Substitutions in an antibody Fv directed at a plasmid stabilization protein

The target is a plasmid stabilization protein from the Parcubacteria group, or possibly one domain of it.

Target sequence: MTRIFFRPKALAGLGVAPRKYQLIINEAIRILEQGLFPPHTKKLEDSMDGYRTRVGRWRILFTLKSGEIEVVDIFLKKGKSDYKRRY

Starting Fv, with VH and VL each numbered sequentially: VH: QVQLQQSGDDLVKPGASVKLSCKASGYTFTDHHIDWIKQRPGQGLEWIGRINPKSGTTYYNEIFKGKATLTVDISSSTAYIQLSSLSSEDSAVYFCARIIRLKQALGYWGQGTSVTVSS VL: DIQMTQSPASLSASVGETVTITCRTSGDSNGMMAWYQQKQGKSPQLLVYNAKSLLDGVPSRFSGSGSVTQYTLKISSLQPEDFGNYYCQHLNHESVTFGGGTKVEIK

Predicted structure:
């Protein structure tokens, strides 16, 4: 299984998400644990190891280093977002 | 070292069924899906489906639903594909394959099993 | 359900030439394109993953590029062992799609 770590702000973001999205986001995390990318996952060009997964208006930002994943942020996208600042 | 060793080639009659095996070694079998791919002579690669050995969850290419059934035996670290109601269109090489973790690509392949359907 | 169009279907080239193979997708594949080489009678072998990343042990004359809906595999200075079939591929947790293939033959 792939090791996954959560930054405090990612856990906080997950905690405030509606129940429906918590379930979908948790399923995306399980897919990452299996070594696969969830649907709507994109590598961010302005980050060397940064990725985002889209779930409706919600975003999961994570990094991939040495076969391990760090979930940097989980948030509701309300307009244009600068993902770089969240890392 | 990850290895996928497939069963030997089969010659079968139309209308019969065949069950092909893919024995995995070099990793924890329940940690990774197994994919199956068909290749007819002189033709390209066609994805059949995927199975999660831990949960038994399967995903199929729509065109293979009703034709292919994917199963596993965890105790022997072996994945199986059963092909039913065989016809000449089923004559092909069948591969099992596994992703490289987090690379979104099939990096480990079995050697392939040739199935020939003849009357 | 991403549809993939790989071109050309075949090409002829001499040792030392540079060739390019293209894969176009019906929708954004998010940079998750892989490329495989298959020699006659053998299993496919992964060359490139995530559009641009070379698998360890693959010669540097192979390179991948592209994004969104158009991806290329470039083979610089072809060697005798490079002749064979090439496939692009996209996958996610539910499905795998292959391009139609490109046969690279010696001229």
């Amino acid at each position: 299984m792939t090791r996954i770590f959560f930054r405090p702000k990612a856990l906080a973001g997950l905690g405030v998400a509606p129940r429906k999205y918590q379930l979908i986001i948790n399923e995306a995390i399980r897919i990452l644990e299996q070594g696969l990318f969830p649907p709507h996952t994109k590598k961010l060009e302005d980050s060397m190891d940064g990725y985002r997964t889209r779930v409706g208006r919600w975003r999961i930002l994570f990094t991939l280093k040495s076969g391990e994943i760090e979930v940097v942020d989980i948030f509701l996208k309300k307009g244009k977002s600068d993902y770089k600042r969240r890392y | 070292q990850v290895q996928l060793q497939q069963s030997g080639d089969d010659l079968v009659k139309p209308g019969a069924s065949v069950k092909l095996s893919c024995k995995a070694s070099g990793y924890t079998f329940t940690d990774h899906h197994i994919d199956w791919i068909k290749q007819r002579p002189g033709q390209g690669l066609e994805w059949i489906g995927r199975i999660n050995p831990k949960s038994g969850t399967t995903y199929y290419n729509e065109i293979f639903k009703g034709k292919a059934t994917l199963t596993v035996d965890i105790s022997s670290s072996t994945a199986y594909i059963q092909l039913s109601s065989l016809s000449s269109e089923d004559s092909a090489v069948y591969f099992c394959a596994r992703i490289i973790r987090l690379k979104q690509a099939l990096g480990y392949w079995g050697q392939g099993t040739s199935v020939t359907v003849s009357s | 359900d991403i549809q993939m169009t790989q071109s050309p279907a075949s090409l002829s080239a001499s040792v030392g030439e540079t060739v390019t193979i293209t894969c176009r997708t019906s929708g954004d594949s998010n940079g998750m394109m892989a490329w495989y080489q298959q020699k006659q009678g053998k299993s496919p072998q992964l060359l490139v993953y995530n559009a641009k990343s070379l698998l360890d042990g693959v010669p540097s004359r192979f390179s991948g590029s592209g994004s969104v809906t158009q991806y290329t595999l470039k083979i610089s200075s072809l060697q005798p062992e490079d002749f064979g079939n090439y496939y692009c591929q996209h996958l996610n947790h539910e499905s795998v799609t292959f391009g139609g293939g490109t046969k690279v033959e010696i001229k």

Every structure and outcome below comes from computational prediction, and none has been confirmed by experiment.

1. The variant VH R101S + L102W + Q104I + VL N30P has a much lower predicted affinity than the starting design. Originally, VH R101 hydrogen-bonds to target T2 and the E33 backbone, VH L102 nestles among target T2, G35, F37, L64, G67 and I69, and VH Q104 bonds to the backbone of target G35 and F37. VL N30 rests against target T41 and K42. The variant cannot be placed reliably. Removing polar anchors from CDR-H3 is a plausible cause, although no substitution is isolated.

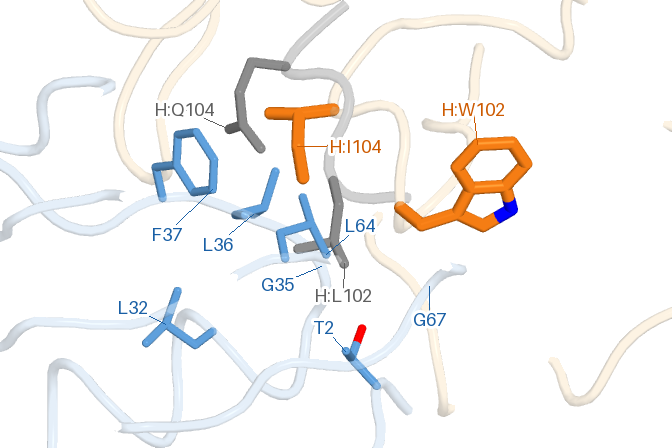
VH L102W + Q104I beside target T2, G35, L36, F37 and L64, with old side chains gray, new ones orange and target residues blue. Dashes in these pictures mark polar contacts in a single prediction; a bond that most other predictions lack is treated as absent in the text.

2. VH I99T, in CDR-H3, leaves predicted affinity essentially unchanged. Threonine, smaller but also β-branched, still lies against target L36. VH L102 loses touch with target F37 and I69, while gains elsewhere include a hydrogen bond from VL N30 to the target T41 backbone. The starting design remains the current lead.

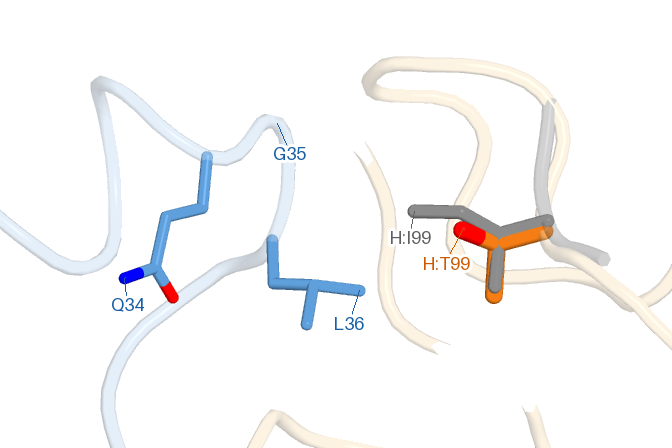
VH I99T near target Q34, G35 and L36.

3. VH D31S + R50I + N52K + L102G is predicted to diminish binding sharply, and the model finds no dependable complex. The first three positions, in CDR-H1 and CDR-H2, only graze the target. Glycine at VH 102, however, removes the leucine side chain that covers target F37, L64 and I69. That loss is the likeliest explanation, though the other substitutions may contribute.

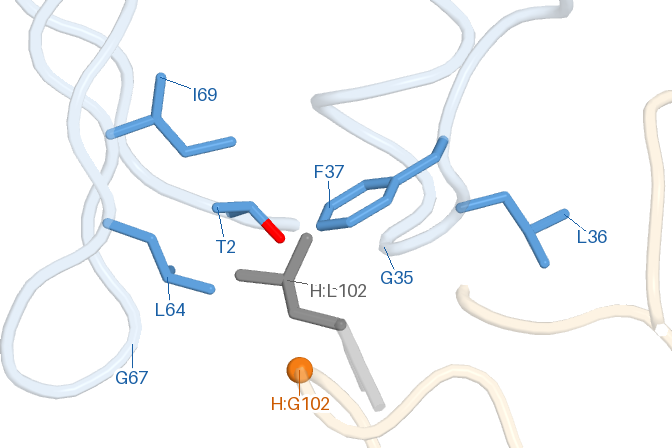
VH L102G, superposed on the lead's pose, near target G35, F37, L64 and I69.

4. VH H33S performs about as well as the current lead in silico and is not retained. The CDR-H1 histidine leans on target Q34, whereas serine makes no lasting contact. VH R101 gains a bond to the target G67 backbone, and VH L102 loses contact with target F37. The histidine appears dispensable in this background.

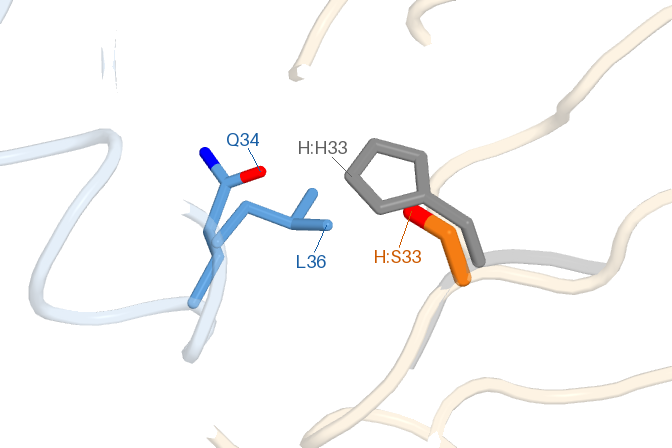
VH H33S near target Q34 and L36.

5. VL H93P is predicted to boost binding and becomes the current lead. Histidine at this CDR-L3 position contacts target I31, L36 and P39; proline keeps I31 and P39 and exchanges L36 for P38. A compact, nonpolar ring probably suits this proline-rich, hydrophobic surface, and it may also stiffen the binder's loop.

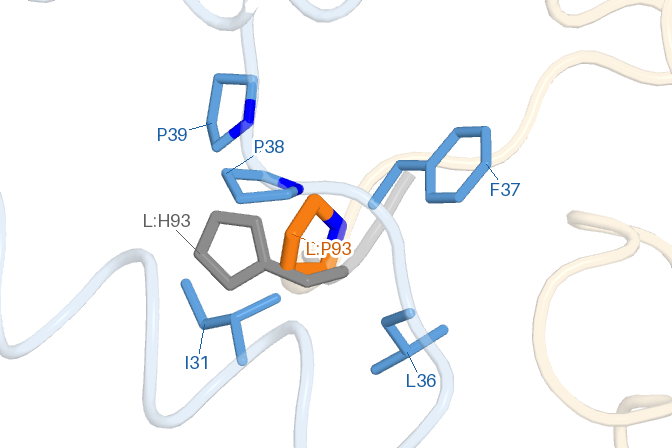
VL H93P near target I31, L36, P38 and P39.

6. VH N52D + I99F + VL M32Y + K52S is expected to be a far weaker binder, with no credible binding arrangement. In the current lead, VH I99 sits against target L36 and VL M32, in CDR-L1, against target F37. The two CDR2 residues are peripheral. Enlarging both hydrophobic contacts to aromatic rings may crowd the interface, but this variant cannot apportion the effect.

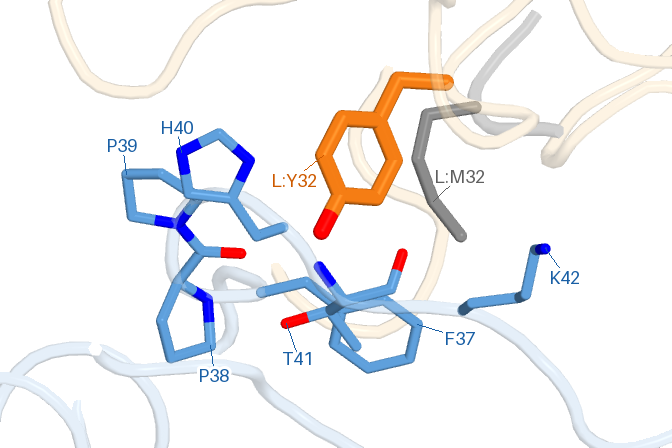
VL M32Y, superposed on the lead's pose, near target F37, P38, T41 and K42.

7. With VH Q104N alone, predicted affinity is much lower. Glutamine lies along target L36 and F37 and hydrogen-bonds to the F37 backbone. Asparagine offers the same amide on a side chain one methylene shorter, and the complex is no longer modelled with confidence. In this loop arrangement, the shorter reach may leave the amide unable to make its bond.

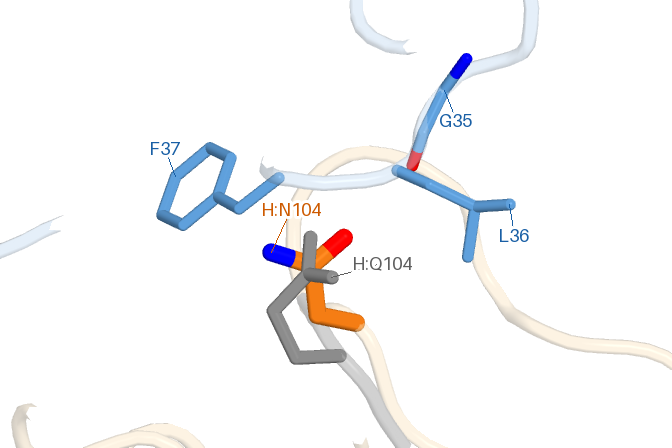
VH Q104N, superposed on the lead's pose, near target G35, L36 and F37.

8. VH I99F strongly underperforms in silico and likewise yields no reliable placement. Since isoleucine and threonine both fit against target L36, the space there seems to admit a modest branched side chain but not a phenyl ring. This substitution could by itself account for variant 6.

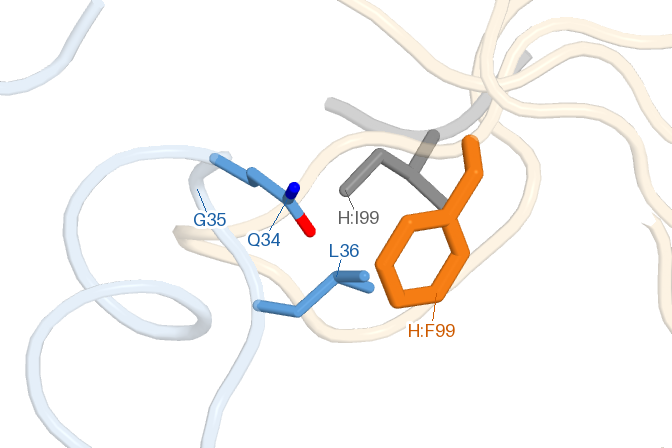
VH I99F, superposed on the lead's pose, near target Q34, G35 and L36.

9. VH D31E + R50Y + N52K + VL P93R is predicted to diminish binding greatly, leaving the complex uncertain. In the current lead, VH D31 bonds to the target M1 backbone, and the two CDR-H2 residues make only glancing contact. Replacing VL P93 with a long, charged arginine may be a poor match for target I31, P38 and P39, although its share of the loss is unknown.

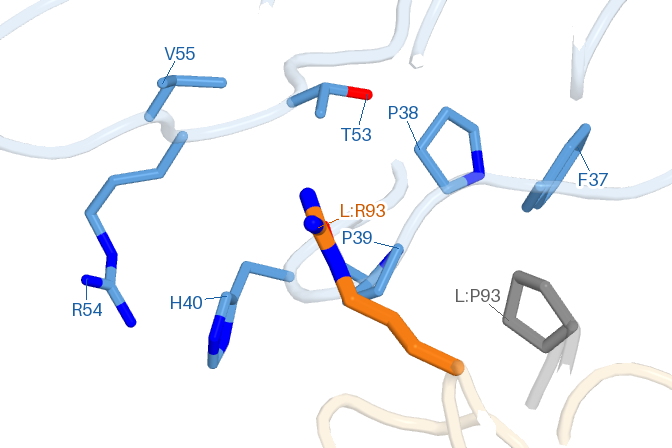
VL P93R, superposed on the lead's pose, with target F37, P38, P39 and H40.

10. VH R101I is expected to be a much weaker binder. Arginine lies against target M1 and G35 and hydrogen-bonds to T2 and the E33 backbone. Isoleucine merely brushes target T2 and G35. Its short hydrocarbon side chain cannot form those bonds, which suggests that this position needs length and a polar tip.

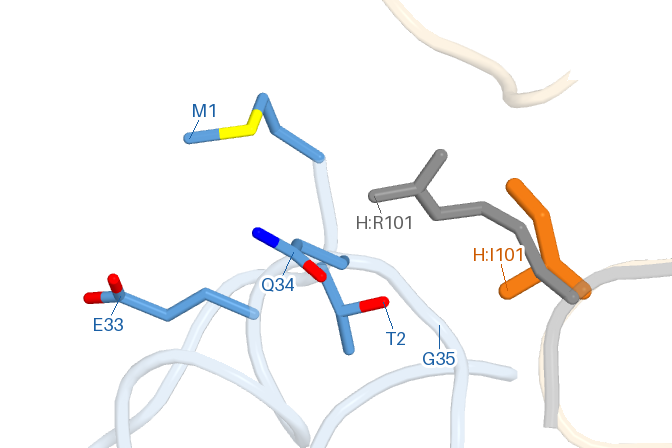
VH R101I near target M1, T2, E33 and G35.

11. VH L102Y outperforms the current lead in silico and replaces it. Tyrosine preserves leucine's main-chain hydrogen bond with target G35 and its contacts with G35, F37, L64 and I69. It also reaches target L32, both touching it and bonding to its backbone. The larger ring probably fills this hydrophobic pocket more completely.

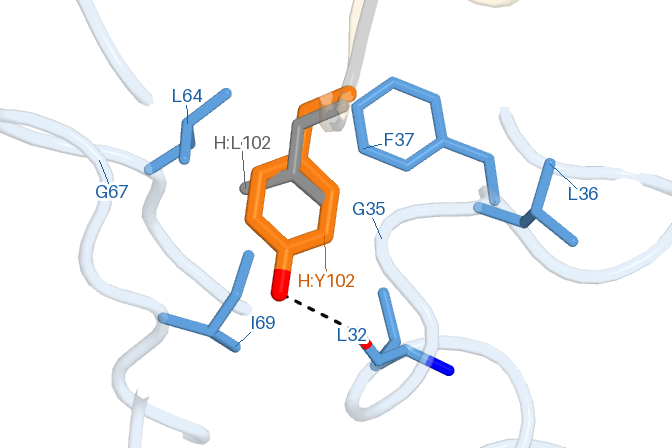
VH L102Y among target L32, G35, F37, L64 and I69.

12. VH D31S + R101K + Q104N + VL N50Q has a higher predicted affinity, and all four substitutions pass into the current lead. The binder shifts on the target. VH S31 forms a main-chain bond with target M1, which aspartate only grazed. VH K101 gives up arginine's bond to the target E33 backbone for bonds to the M1 backbone and T2. VH N104 keeps the bond to the target F37 backbone and now rests on L36 instead of F37, while VL Q50, in CDR-L2, comes lightly against target F37. Elsewhere, VH Y102 gains a bond to target T2, and VL N30 moves from target T41 to P39 and H40. No single substitution can take the credit. The altered pose may explain why asparagine is accommodated here but not in variant 7.

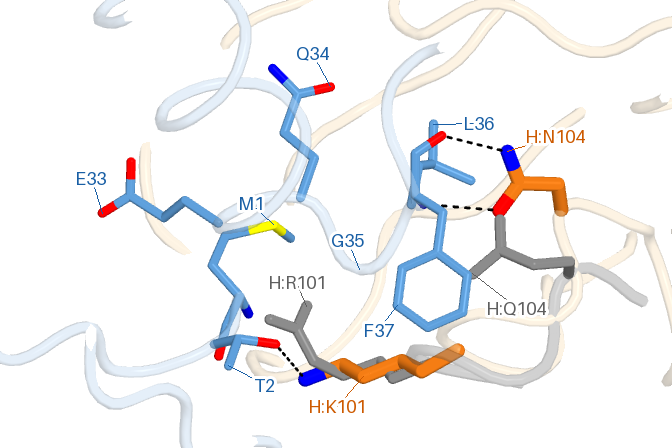
VH R101K + Q104N near target M1, T2, E33, L36 and F37.

13. VL N92S has no appreciable effect on predicted binding and is set aside. Both asparagine and serine at this CDR-L3 position only skim target L36, so exchanging one small polar residue for another probably has little to disturb.

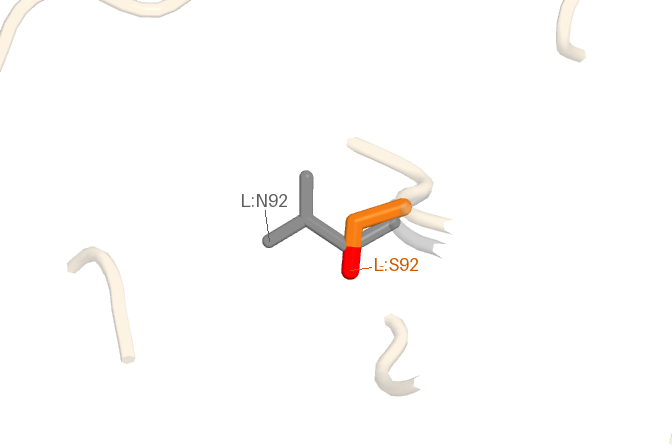
VL N92S, with no target residue near enough to be drawn.

14. VH Y102F is expected to bind about as well as the current lead, which keeps its tyrosine. Removing the hydroxyl eliminates the bonds to target T2 and the L32 backbone. Phenylalanine nevertheless retains the same packing, including target L32, F37, L64 and I69, and the main-chain bond with G35. The ring therefore seems to matter more than the hydroxyl.

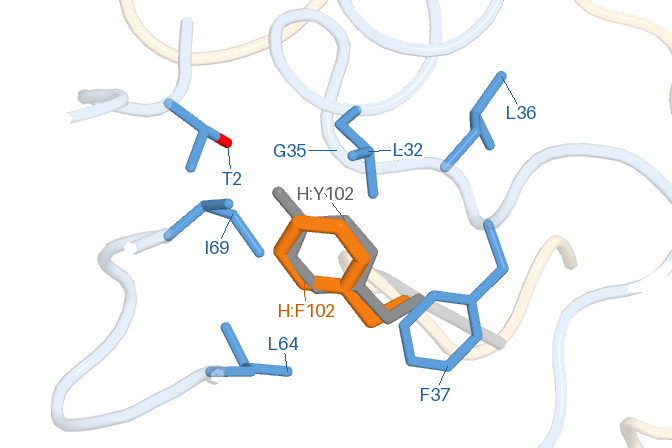
VH Y102F among target T2, L32, F37, L64 and I69.

15. For VH H33Y + N52M + VL Q50T + P93S, predicted affinity is lower. VH H33 contacts target M1 and Q34, whereas tyrosine only grazes Q34. VH 52 loses target M1, VL 50 loses its faint touch on F37, and serine at VL 93 loosens proline's contact with target I31 and L36. The bonds from VH S31 and K101 to the target M1 backbone also disappear. The decline may reflect loosening at both ends of the site.

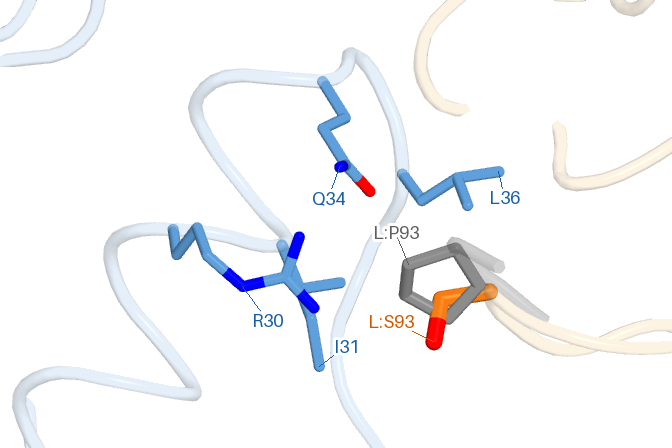
VL P93S near target R30, I31, Q34 and L36.

16. VH S31M + N52I + K101Q + VL M32V underperforms by a wide margin in silico. VH M31 keeps the main-chain bond with target M1 and adds packing, but VH I52 no longer reaches that residue. VH Q101 bonds to target T2 without lysine's bond to the M1 backbone, and VL V32 loses light contact with target F37 and P38. VH H33 and I99 also part from target Q34 and G35, respectively. A weaker hold on the target's N-terminus is one possible cause.

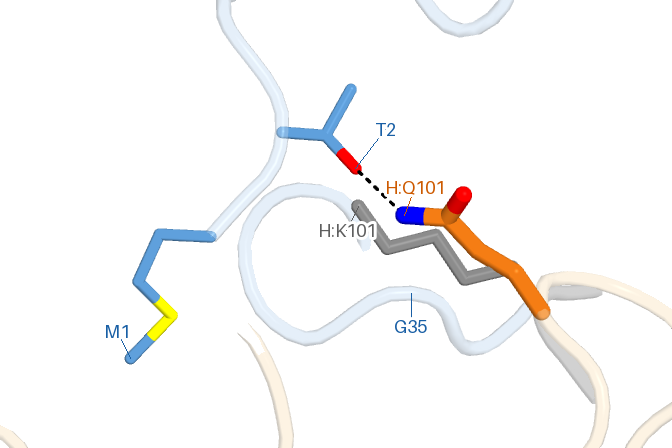
VH K101Q near target M1, T2 and G35.

17. VH N52K + K101R + Y102I + VL N30E is predicted to diminish binding severely, and no trustworthy complex emerges. The replaced residues link VH 52 to target M1, VH 101 to M1 and T2, and VL 30 to P39 and H40. Arginine served at VH 101 in earlier leads, so losing the ring at VH 102 is a stronger suspect. However, VH N52K also appears in variants 3 and 9 and is never tested alone.

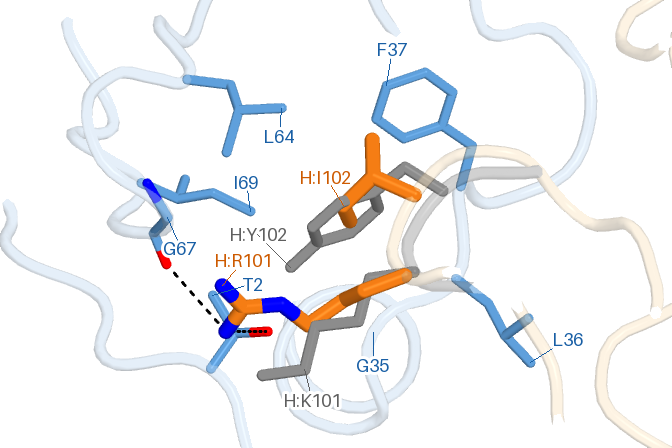
VH Y102I + K101R near target T2, G35, F37, L64 and I69.

18. VH S31M gives a predicted affinity comparable to that of the current lead and is not adopted. Methionine keeps the main-chain bond with target M1 and adds packing there, while VH I99 loses contact with target G35. A bond between backbones can plausibly tolerate either side chain. The decline in variant 16 thus probably involves its other substitutions.

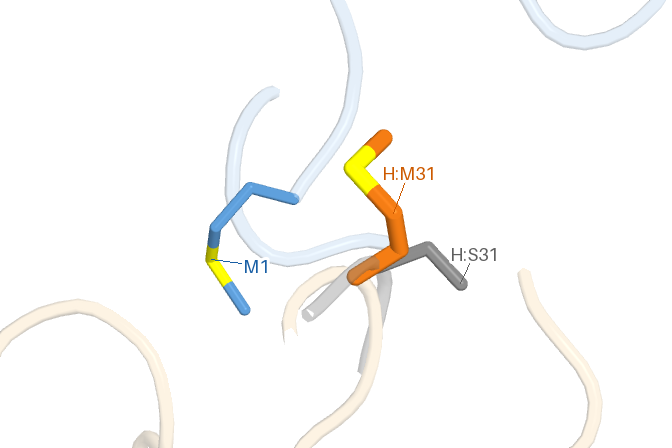
VH S31M beside target M1.

The best design overall is variant 12, which carries VH D31S + R101K + L102Y + Q104N + VL N50Q + H93P. Its interface is modelled with confidence, and its predicted affinity is far higher than that of the starting design.

Final sequence: VH: QVQLQQSGDDLVKPGASVKLSCKASGYTFTSHHIDWIKQRPGQGLEWIGRINPKSGTTYYNEIFKGKATLTVDISSSTAYIQLSSLSSEDSAVYFCARIIKYKNALGYWGQGTSVTVSS VL: DIQMTQSPASLSASVGETVTITCRTSGDSNGMMAWYQQKQGKSPQLLVYQAKSLLDGVPSRFSGSGSVTQYTLKISSLQPEDFGNYYCQHLNPESVTFGGGTKVEIK

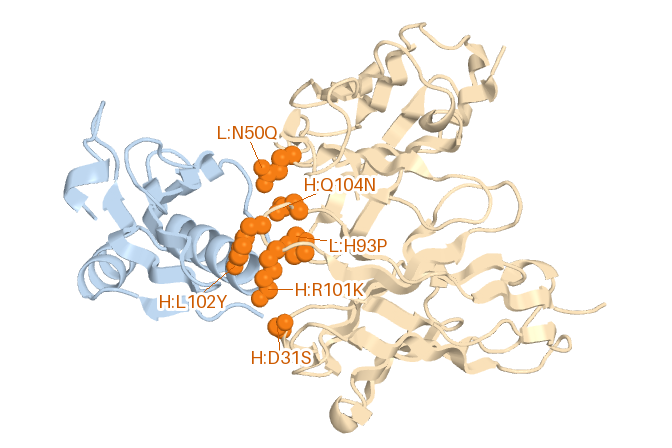
The final complex, with the target pale blue, the binder pale orange and side chains that differ from the start as orange spheres.

The predictions favor a binder whose CDR-H3 grips the target loop from G35 to F37. At its center, VH 102 bonds to the G35 backbone and does best with tyrosine or phenylalanine in the pocket formed by target L32, F37, L64 and I69. VH 101 favors a long, basic hydrogen-bond donor directed at the target's N-terminus. VH 104 supplies an amide to the target F37 backbone, with the preferred length apparently depending on the pose, and VH 99 suits a modest branched residue.

Around this core, the models favor proline at VL 93 against target I31 and L36. The final design also holds target M1 through the VH T30 and S31 backbones and the H33 and N52 side chains, bonds VL N30 to target H40, and pairs VL E94 with target R30 in a salt bridge, although the value of these contacts is not separately established. VH 31 and VL 92 tolerate the single changes tried. The clearest substitutions to avoid are phenylalanine at VH 99, isoleucine at VH 101, and shortening VH Q104 in the original loop context. Glycine, isoleucine and tryptophan at VH 102 also warrant caution, though they appear only in combinations predicted to bind poorly.